Mutating a minibinder against a probable glycine cleavage system H protein

The target was the probable glycine cleavage system H protein from Candidatus Bathyarchaeota archaeon.

Target sequence: MIKVGEYEILTGLYYTKEHEWARMEGDHFKIGITDYAQKSLHEIVYVDLPEIGKTVAQMEPIGTVESVKSVSEIYSPLSGKIIKVNEELEESPELVNESPYDAGWIVIIKPQALEKELKTLMTSEQYAEFIRELLKSEEDSI

Starting minibinder sequence: SRMKREFMAEFREVYAAGGPNGREALIEFAWDKLRALNREEKAIREAGEPEGIAMLPEIARTRKAVIEALQEVLAEQ

Predicted complex (target, then binder):
């Protein structure tokens, strides 16, 4: 676990600049949004989940997270096929706030261009530096 | 919309009734409404009846109205 200010960054994951994480689990990847994203959104009240079987391109929108503050699209870190969705979020969307890296996962994908695309994602250390730069930029903009 | 404005009026009352806990009370109240809509949608899809499926657009409009009303009432506070 890396901590940047109040934000937690789980080690051993891959990250996007749109604040999604991807965890390798055998031949597929579990996907969610980061602690930074869920804190920025505040209380999450609805998650619009994609249909199982849909094929998506890297960084294609796969659904939305809707909060008391705003609506944000969820982008796929990798090209692939959606093989599972977290149906618990239908009843308990707050799991994304409470447990963004565990119970709050959103979809599982089977990647279709892994060797090429994995290299384009940030490591947890790279994402931590990206968040440090974001926080510095936000501080300077006050 | 008329539906959004009706939810906003209700949500302002829930917020006021919560006193120092108005924000949390309202969010919990809105969560209950949204969970009920999600359960209704799931039941309709599982049943597969044409009459129920025809109601899905109204459920979607209601969900949107609830979320937008929630966002606006909380922003007023």

All structures and effects on binding were computed, not measured.

Candidate 1 carried K42Q+L74A and ranked far lower than the starting design. Binder K42, on helix 2, had only grazed target E90, while L74, on helix 3, had rested against target V68. The mutant could not be placed on the target with confidence. Shrinking the leucine may have left V68 uncovered, but the loss of the lysine's charge could also have mattered. The starting design remained the parent sequence.

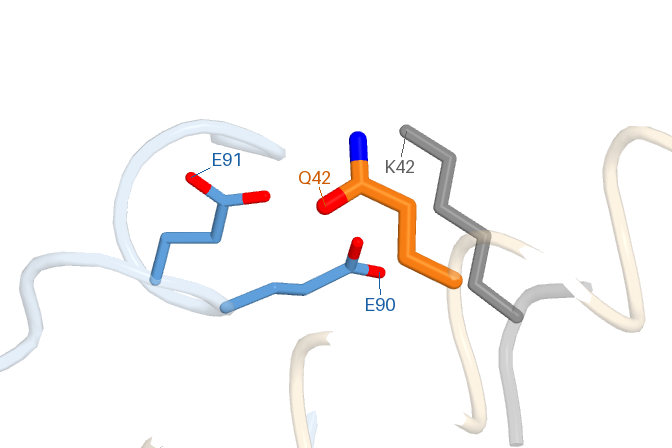
K42Q is shown with target E90 and E91, with the old side chain in gray, the new one in orange and target residues in blue. In every panel, a dashed line is a polar contact in that particular model; the discussion ignores those that don't recur across predictions.

Candidate 2, M8K+E24R, was predicted to bind more tightly. Binder position 8, on helix 1, made no lasting target contact as methionine or lysine. On helix 2, E24 had made none either, whereas R24 brushed target E43. Replacing a negative charge with a positive one near that glutamate plausibly helped, although the contact was faint and neither mutation was tested alone. Both were carried into the new parent sequence.

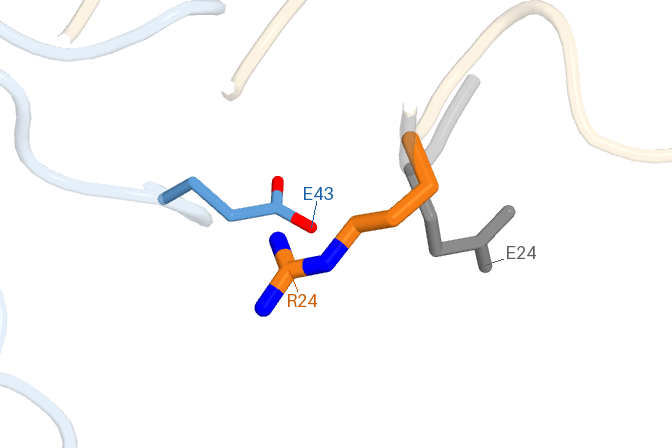
E24R is shown with target E43.

With R35N+R63Q, candidate 3, computed binding went down sharply. Binder R35, on helix 2, had lain against target E91 and hydrogen-bonded to its backbone. R63, on helix 3, had both packed against and hydrogen-bonded to target Y46. No reliable complex emerged for the mutant. The shorter, neutral amides probably lacked the reach and charge that suited the arginines to this acidic surface.

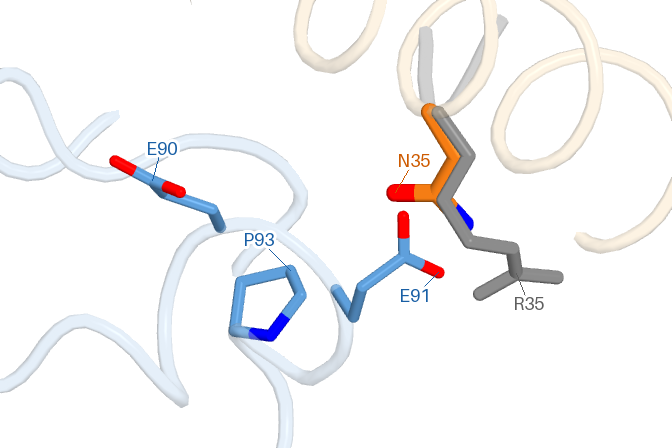
R35N is overlaid on the parent's pose, with target E90, E91 and P93.

Candidate 4 had the single mutation R23Y, which was predicted to be deleterious. Binder R23, on helix 2, had formed a salt bridge with target E43. The tyrosine hydrogen-bonded to that glutamate and packed against it, and binder W31, N38 and R39 gained packing against target E43, E90 and E91, respectively. These additions apparently did not make up for exchanging a charge pair for a neutral contact, and R23 was kept.

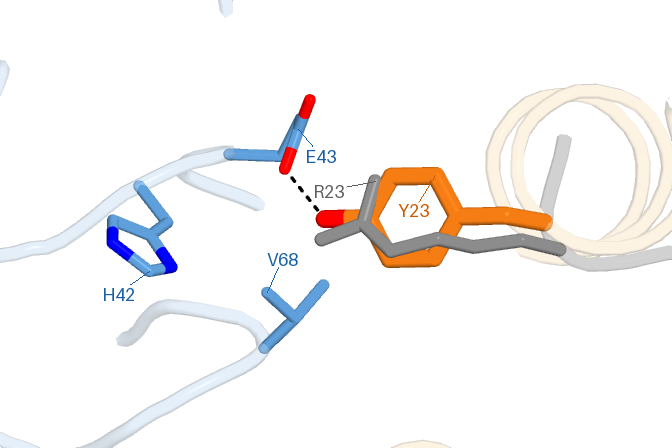
R23Y is shown with target H42, E43 and V68.

Candidate 5 combined L34A+R63Y and was predicted to bind far more weakly. Binder L34, on helix 2, had covered target V45, next to the Y46 engaged by binder R63. The mutant's position on the target was uncertain. Alanine would offer V45 less hydrophobic surface, and a rigid tyrosine might not reproduce the arginine's hydrogen bond, so either mutation could have been responsible.

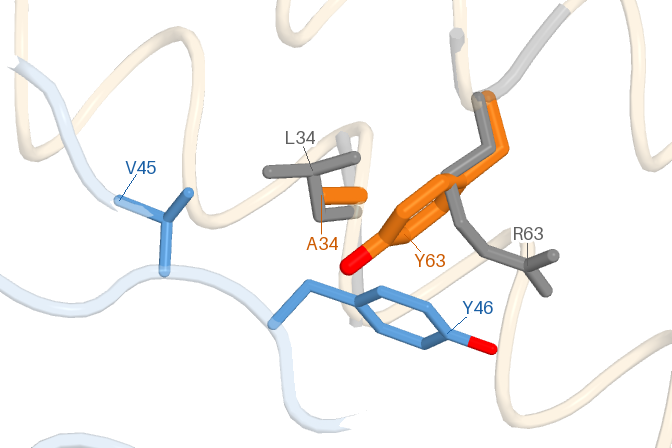
R63Y and L34A are overlaid on the parent's pose, with target V45 and Y46.

I27Y+W31N, both on helix 2, made up candidate 6, which ranked far below the parent sequence. Binder I27 had sat against target E43 and V68, and W31 had spread across target V45, P93 and E94. No convincing bound arrangement was found after the change. Asparagine may have been too short to span the tryptophan's patch, or the bulky tyrosine may have crowded its site.

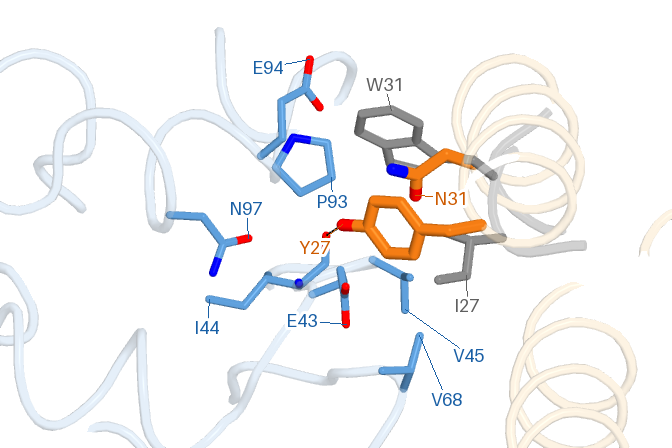
I27Y and W31N are shown with target E43, I44, V45, V68, P93, E94 and N97.

Candidate 7 carried E46A+L74W, and computed binding went up by a large margin. Binder position 46, on helix 2, had no stable target contact before or after. W74 lay against target V68, as the leucine had. Its larger ring may have covered the valine better, and removing E46 may have eased repulsion from the acidic target, but the effects were not separated. The gain came even though binder R23 lost its salt bridge to target E43 and binder I27 lost contact with V68, so neither contact appeared essential. This became the parent sequence.

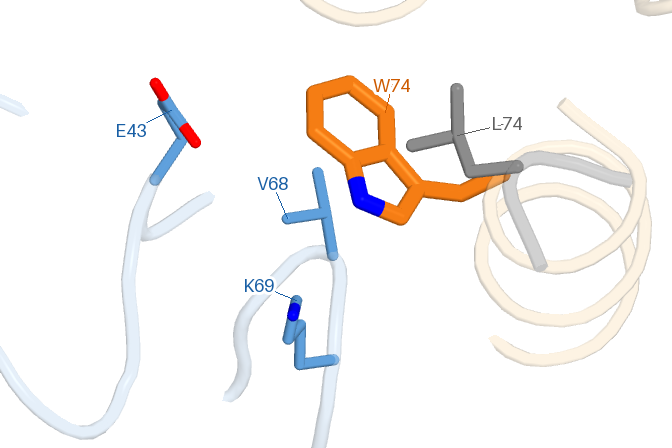
L74W is shown with target E43, V68 and K69.

Candidate 8, Q71R+W74L, ranked lower. Binder Q71, on helix 3, had hydrogen-bonded to the backbone of target S67 and packed against V68 and K69. R71 kept the S67 and V68 contacts, formed a salt bridge with target E66 and engaged S70, while L74 still met V68. The binder's R23 bridge and the contact of I27 with V68 returned, and binder I67 replaced L70 against target V45. The added polar contacts thus brought no net benefit. The result fitted a preference for tryptophan at position 74, although R71 could have had its own cost.

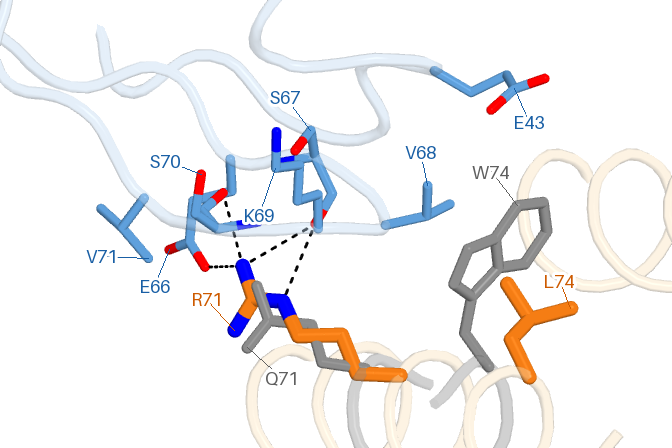
Q71R and W74L are shown with target E43, E66, S67, V68, K69, S70 and V71.

In candidate 9, R35T+W74F was predicted to be strongly deleterious. In the parent sequence, binder R35 had held target E91 through packing and a backbone hydrogen bond and had paired with E94, while binder W74 covered target V68. The mutant had no dependable binding mode. Phenylalanine preserved an aromatic ring, so the short, uncharged threonine seemed the likelier cause, though this was not isolated.

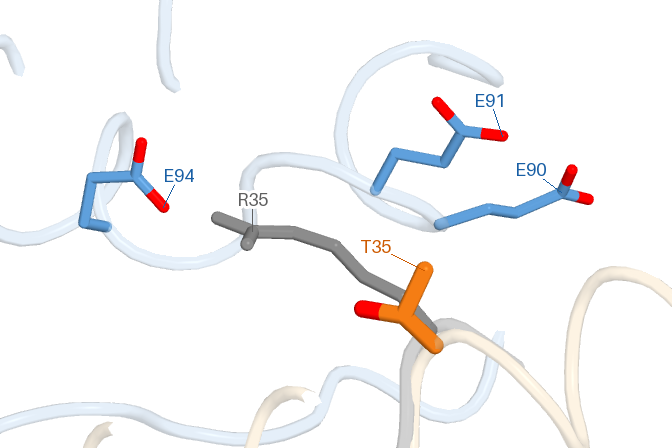
R35T is shown with target E90, E91 and E94.

For candidate 10, K42H+R63Q, computed binding fell steeply. Binder K42 had by now formed a salt bridge with target E90, and R63 still lay against target Y46 and hydrogen-bonded to it. The new complex was too uncertain for contacts to be assigned. Histidine is mostly uncharged at neutral pH, so both mutations removed positive charge, which probably suited this glutamate-rich target poorly.

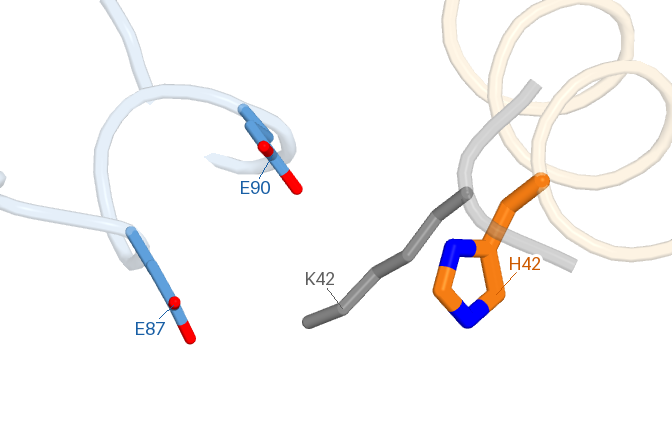
K42H is shown with target E87 and E90.

Candidate 11 introduced R35A+Q71E and was predicted to bind much more weakly. Alanine removed the binder side chain that had reached target E91 and E94. Glutamate, unlike glutamine, normally cannot donate a side-chain hydrogen bond, which may have broken the link to the backbone of target S67. It also brought negative charge near target E66. These explanations remained inferences, since the mutant could not be positioned reliably.

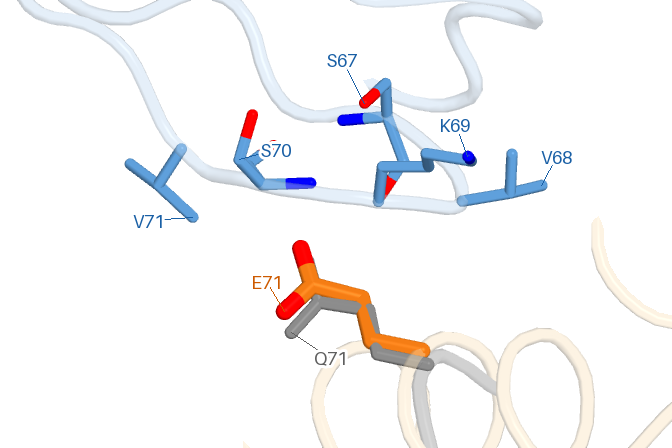
Q71E is overlaid on the parent's pose, with target S67, V68, K69, S70 and V71.

Candidate 12, R45K+Q71H, ranked far lower. Binder R45, on helix 2, had made glancing contact with target E51, and K45 made no lasting contact. H71 kept the hydrogen bond to the backbone of target S67 and the packing against V68 but no longer met K69, while binder I27 regained V68. These modest changes did not explain the size of the drop.

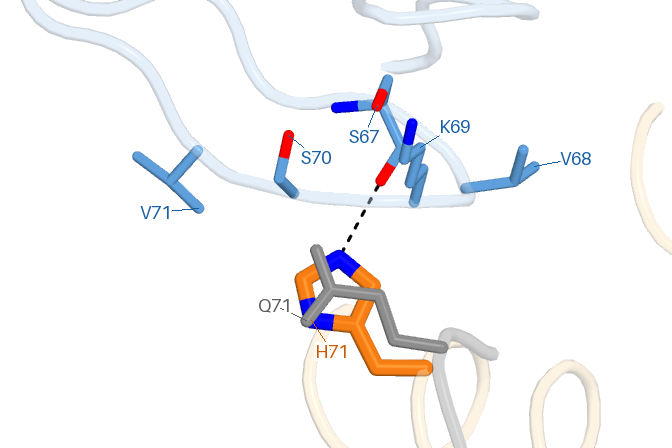
Q71H is shown with target S67, V68, K69, S70 and V71.

A30L+R35H, candidate 13, sent computed binding down a long way. Binder A30, on helix 2, had only just reached target V45, and R35 had engaged target E91 and E94. No trustworthy complex was obtained. Leucine may have been too large for its site, and histidine lacked arginine's length and dependable charge. Every replacement of R35 had fared badly, but always alongside another mutation.

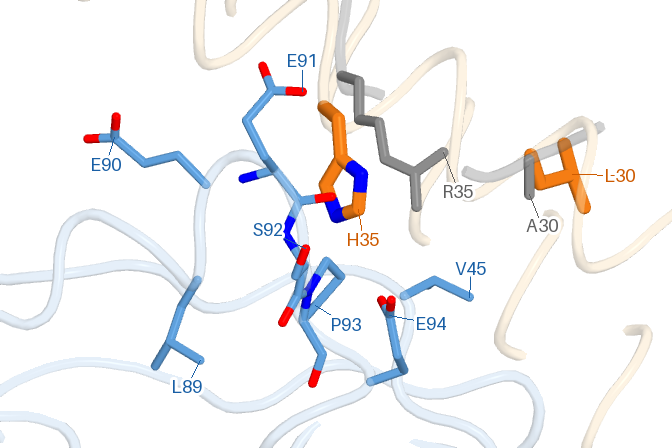
R35H and A30L are overlaid on the parent's pose, with target V45 and L89 through E94.

Candidate 14 carried W31R alone, and the mutation was predicted to be beneficial. Like the tryptophan, binder R31 hydrogen-bonded to the backbone of target I44 and packed against V45 and E94. It added a salt bridge with E94 and a hydrogen bond to target N97, while binder R35 switched its salt bridge from E94 to E91. Arginine's long stem apparently preserved packing that the asparagine tried earlier was unlikely to supply, and its charged tip suited the polar surroundings. This became the parent sequence.

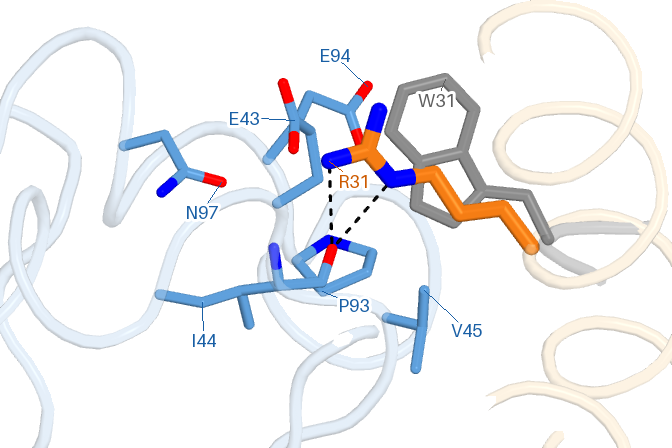
W31R is shown with target E43, I44, V45, P93, E94 and N97.

N38K, candidate 15, was predicted to be neutral. Binder N38, on helix 2, had touched target Y46 and hydrogen-bonded to the backbone of E90, whereas the lysine only packed against E90. Binder Q71 gained packing and a backbone hydrogen bond at target S70, but R31 lost its bond to target N97 and R35 its bridge to target E91. Gains and losses may have cancelled, and extra positive charge was evidently not enough. N38 was kept.

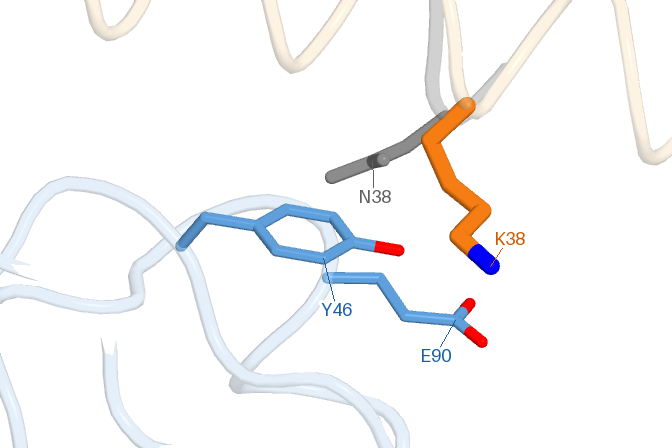
N38K is shown with target Y46 and E90.

Candidate 16, I27V, ranked about level with the parent sequence. The binder's valine rested against target E43 just as the isoleucine had, suggesting that the extra carbon contributed little. The mutation was not carried forward.

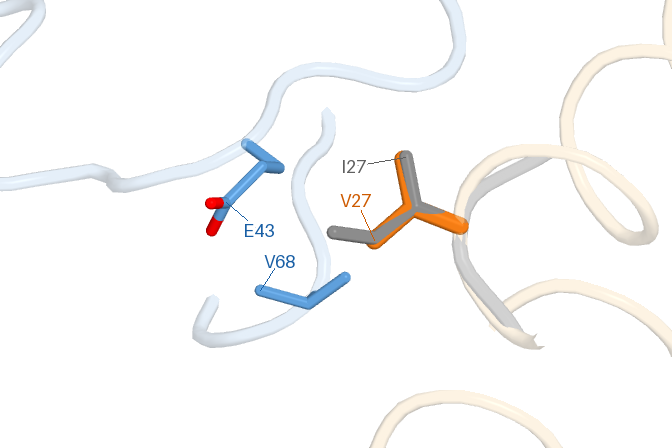
I27V is shown with target E43 and V68.

With I27T, candidate 17, computed binding was essentially unchanged. The threonine met target E43 and V68. Binder Q71 gained packing against target S70, while R31 lost its salt bridge to target E94. Position 27 seemed to tolerate a small branched side chain, polar or not, and the parent sequence was retained.

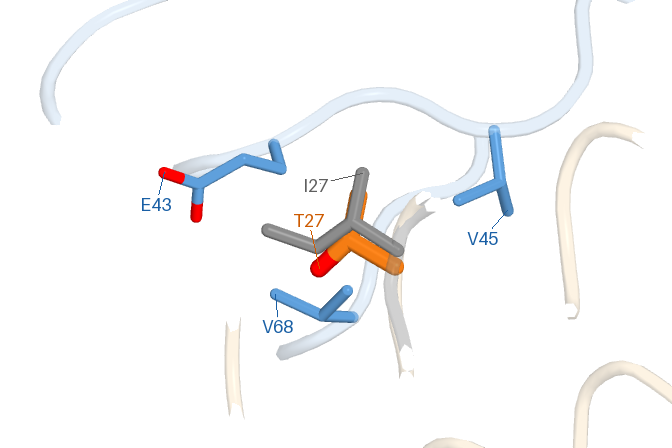
I27T is shown with target E43, V45 and V68.

The best design overall was candidate 14, which differed from the start by M8K+E24R+W31R+E46A+L74W. It ranked far higher than the starting design, and its interface was predicted with confidence.

Final sequence: SRMKREFKAEFREVYAAGGPNGRRALIEFARDKLRALNREEKAIRAAGEPEGIAMLPEIARTRKAVIEALQEVWAEQ

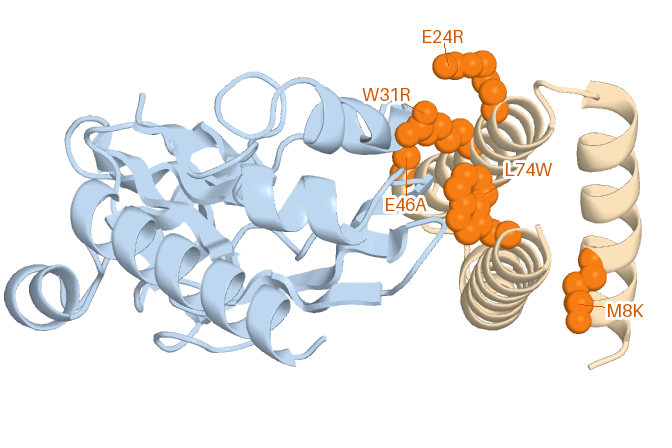
The whole final complex is shown with the target in pale blue, the binder in pale orange and the side chains that differ from the start as orange spheres.

The predictions favored a binder that covered target V45, Y46 and V68 and met the nearby glutamates with long, positive side chains. On binder helix 2, the clearest preference was for arginine at position 31, which reached target I44, V45, E94 and N97. Binder R35 and R39 paired with target E91, and K42 with target E87 and E90, while the hydrophobic L34 covered V45. On helix 3, the best design used R63 and I67 against target Y46, L70 against V45 and V68, Q71 at the backbone of S67, and a large aromatic, W74, against V68. Support for positions 34, 35, 42, 63, 71 and 74 came only from paired mutations, and positions 39, 67 and 70 were never varied.

Binder position 27 accepted isoleucine, valine or threonine, and position 38 asparagine or lysine. The predictions argued against tyrosine at position 23 and, with the same caution about pairs, against removing the charge at 35, 42 or 63, shrinking 34 or 74, putting a short side chain at 31, replacing Q71, or keeping glutamates at 24 and 46.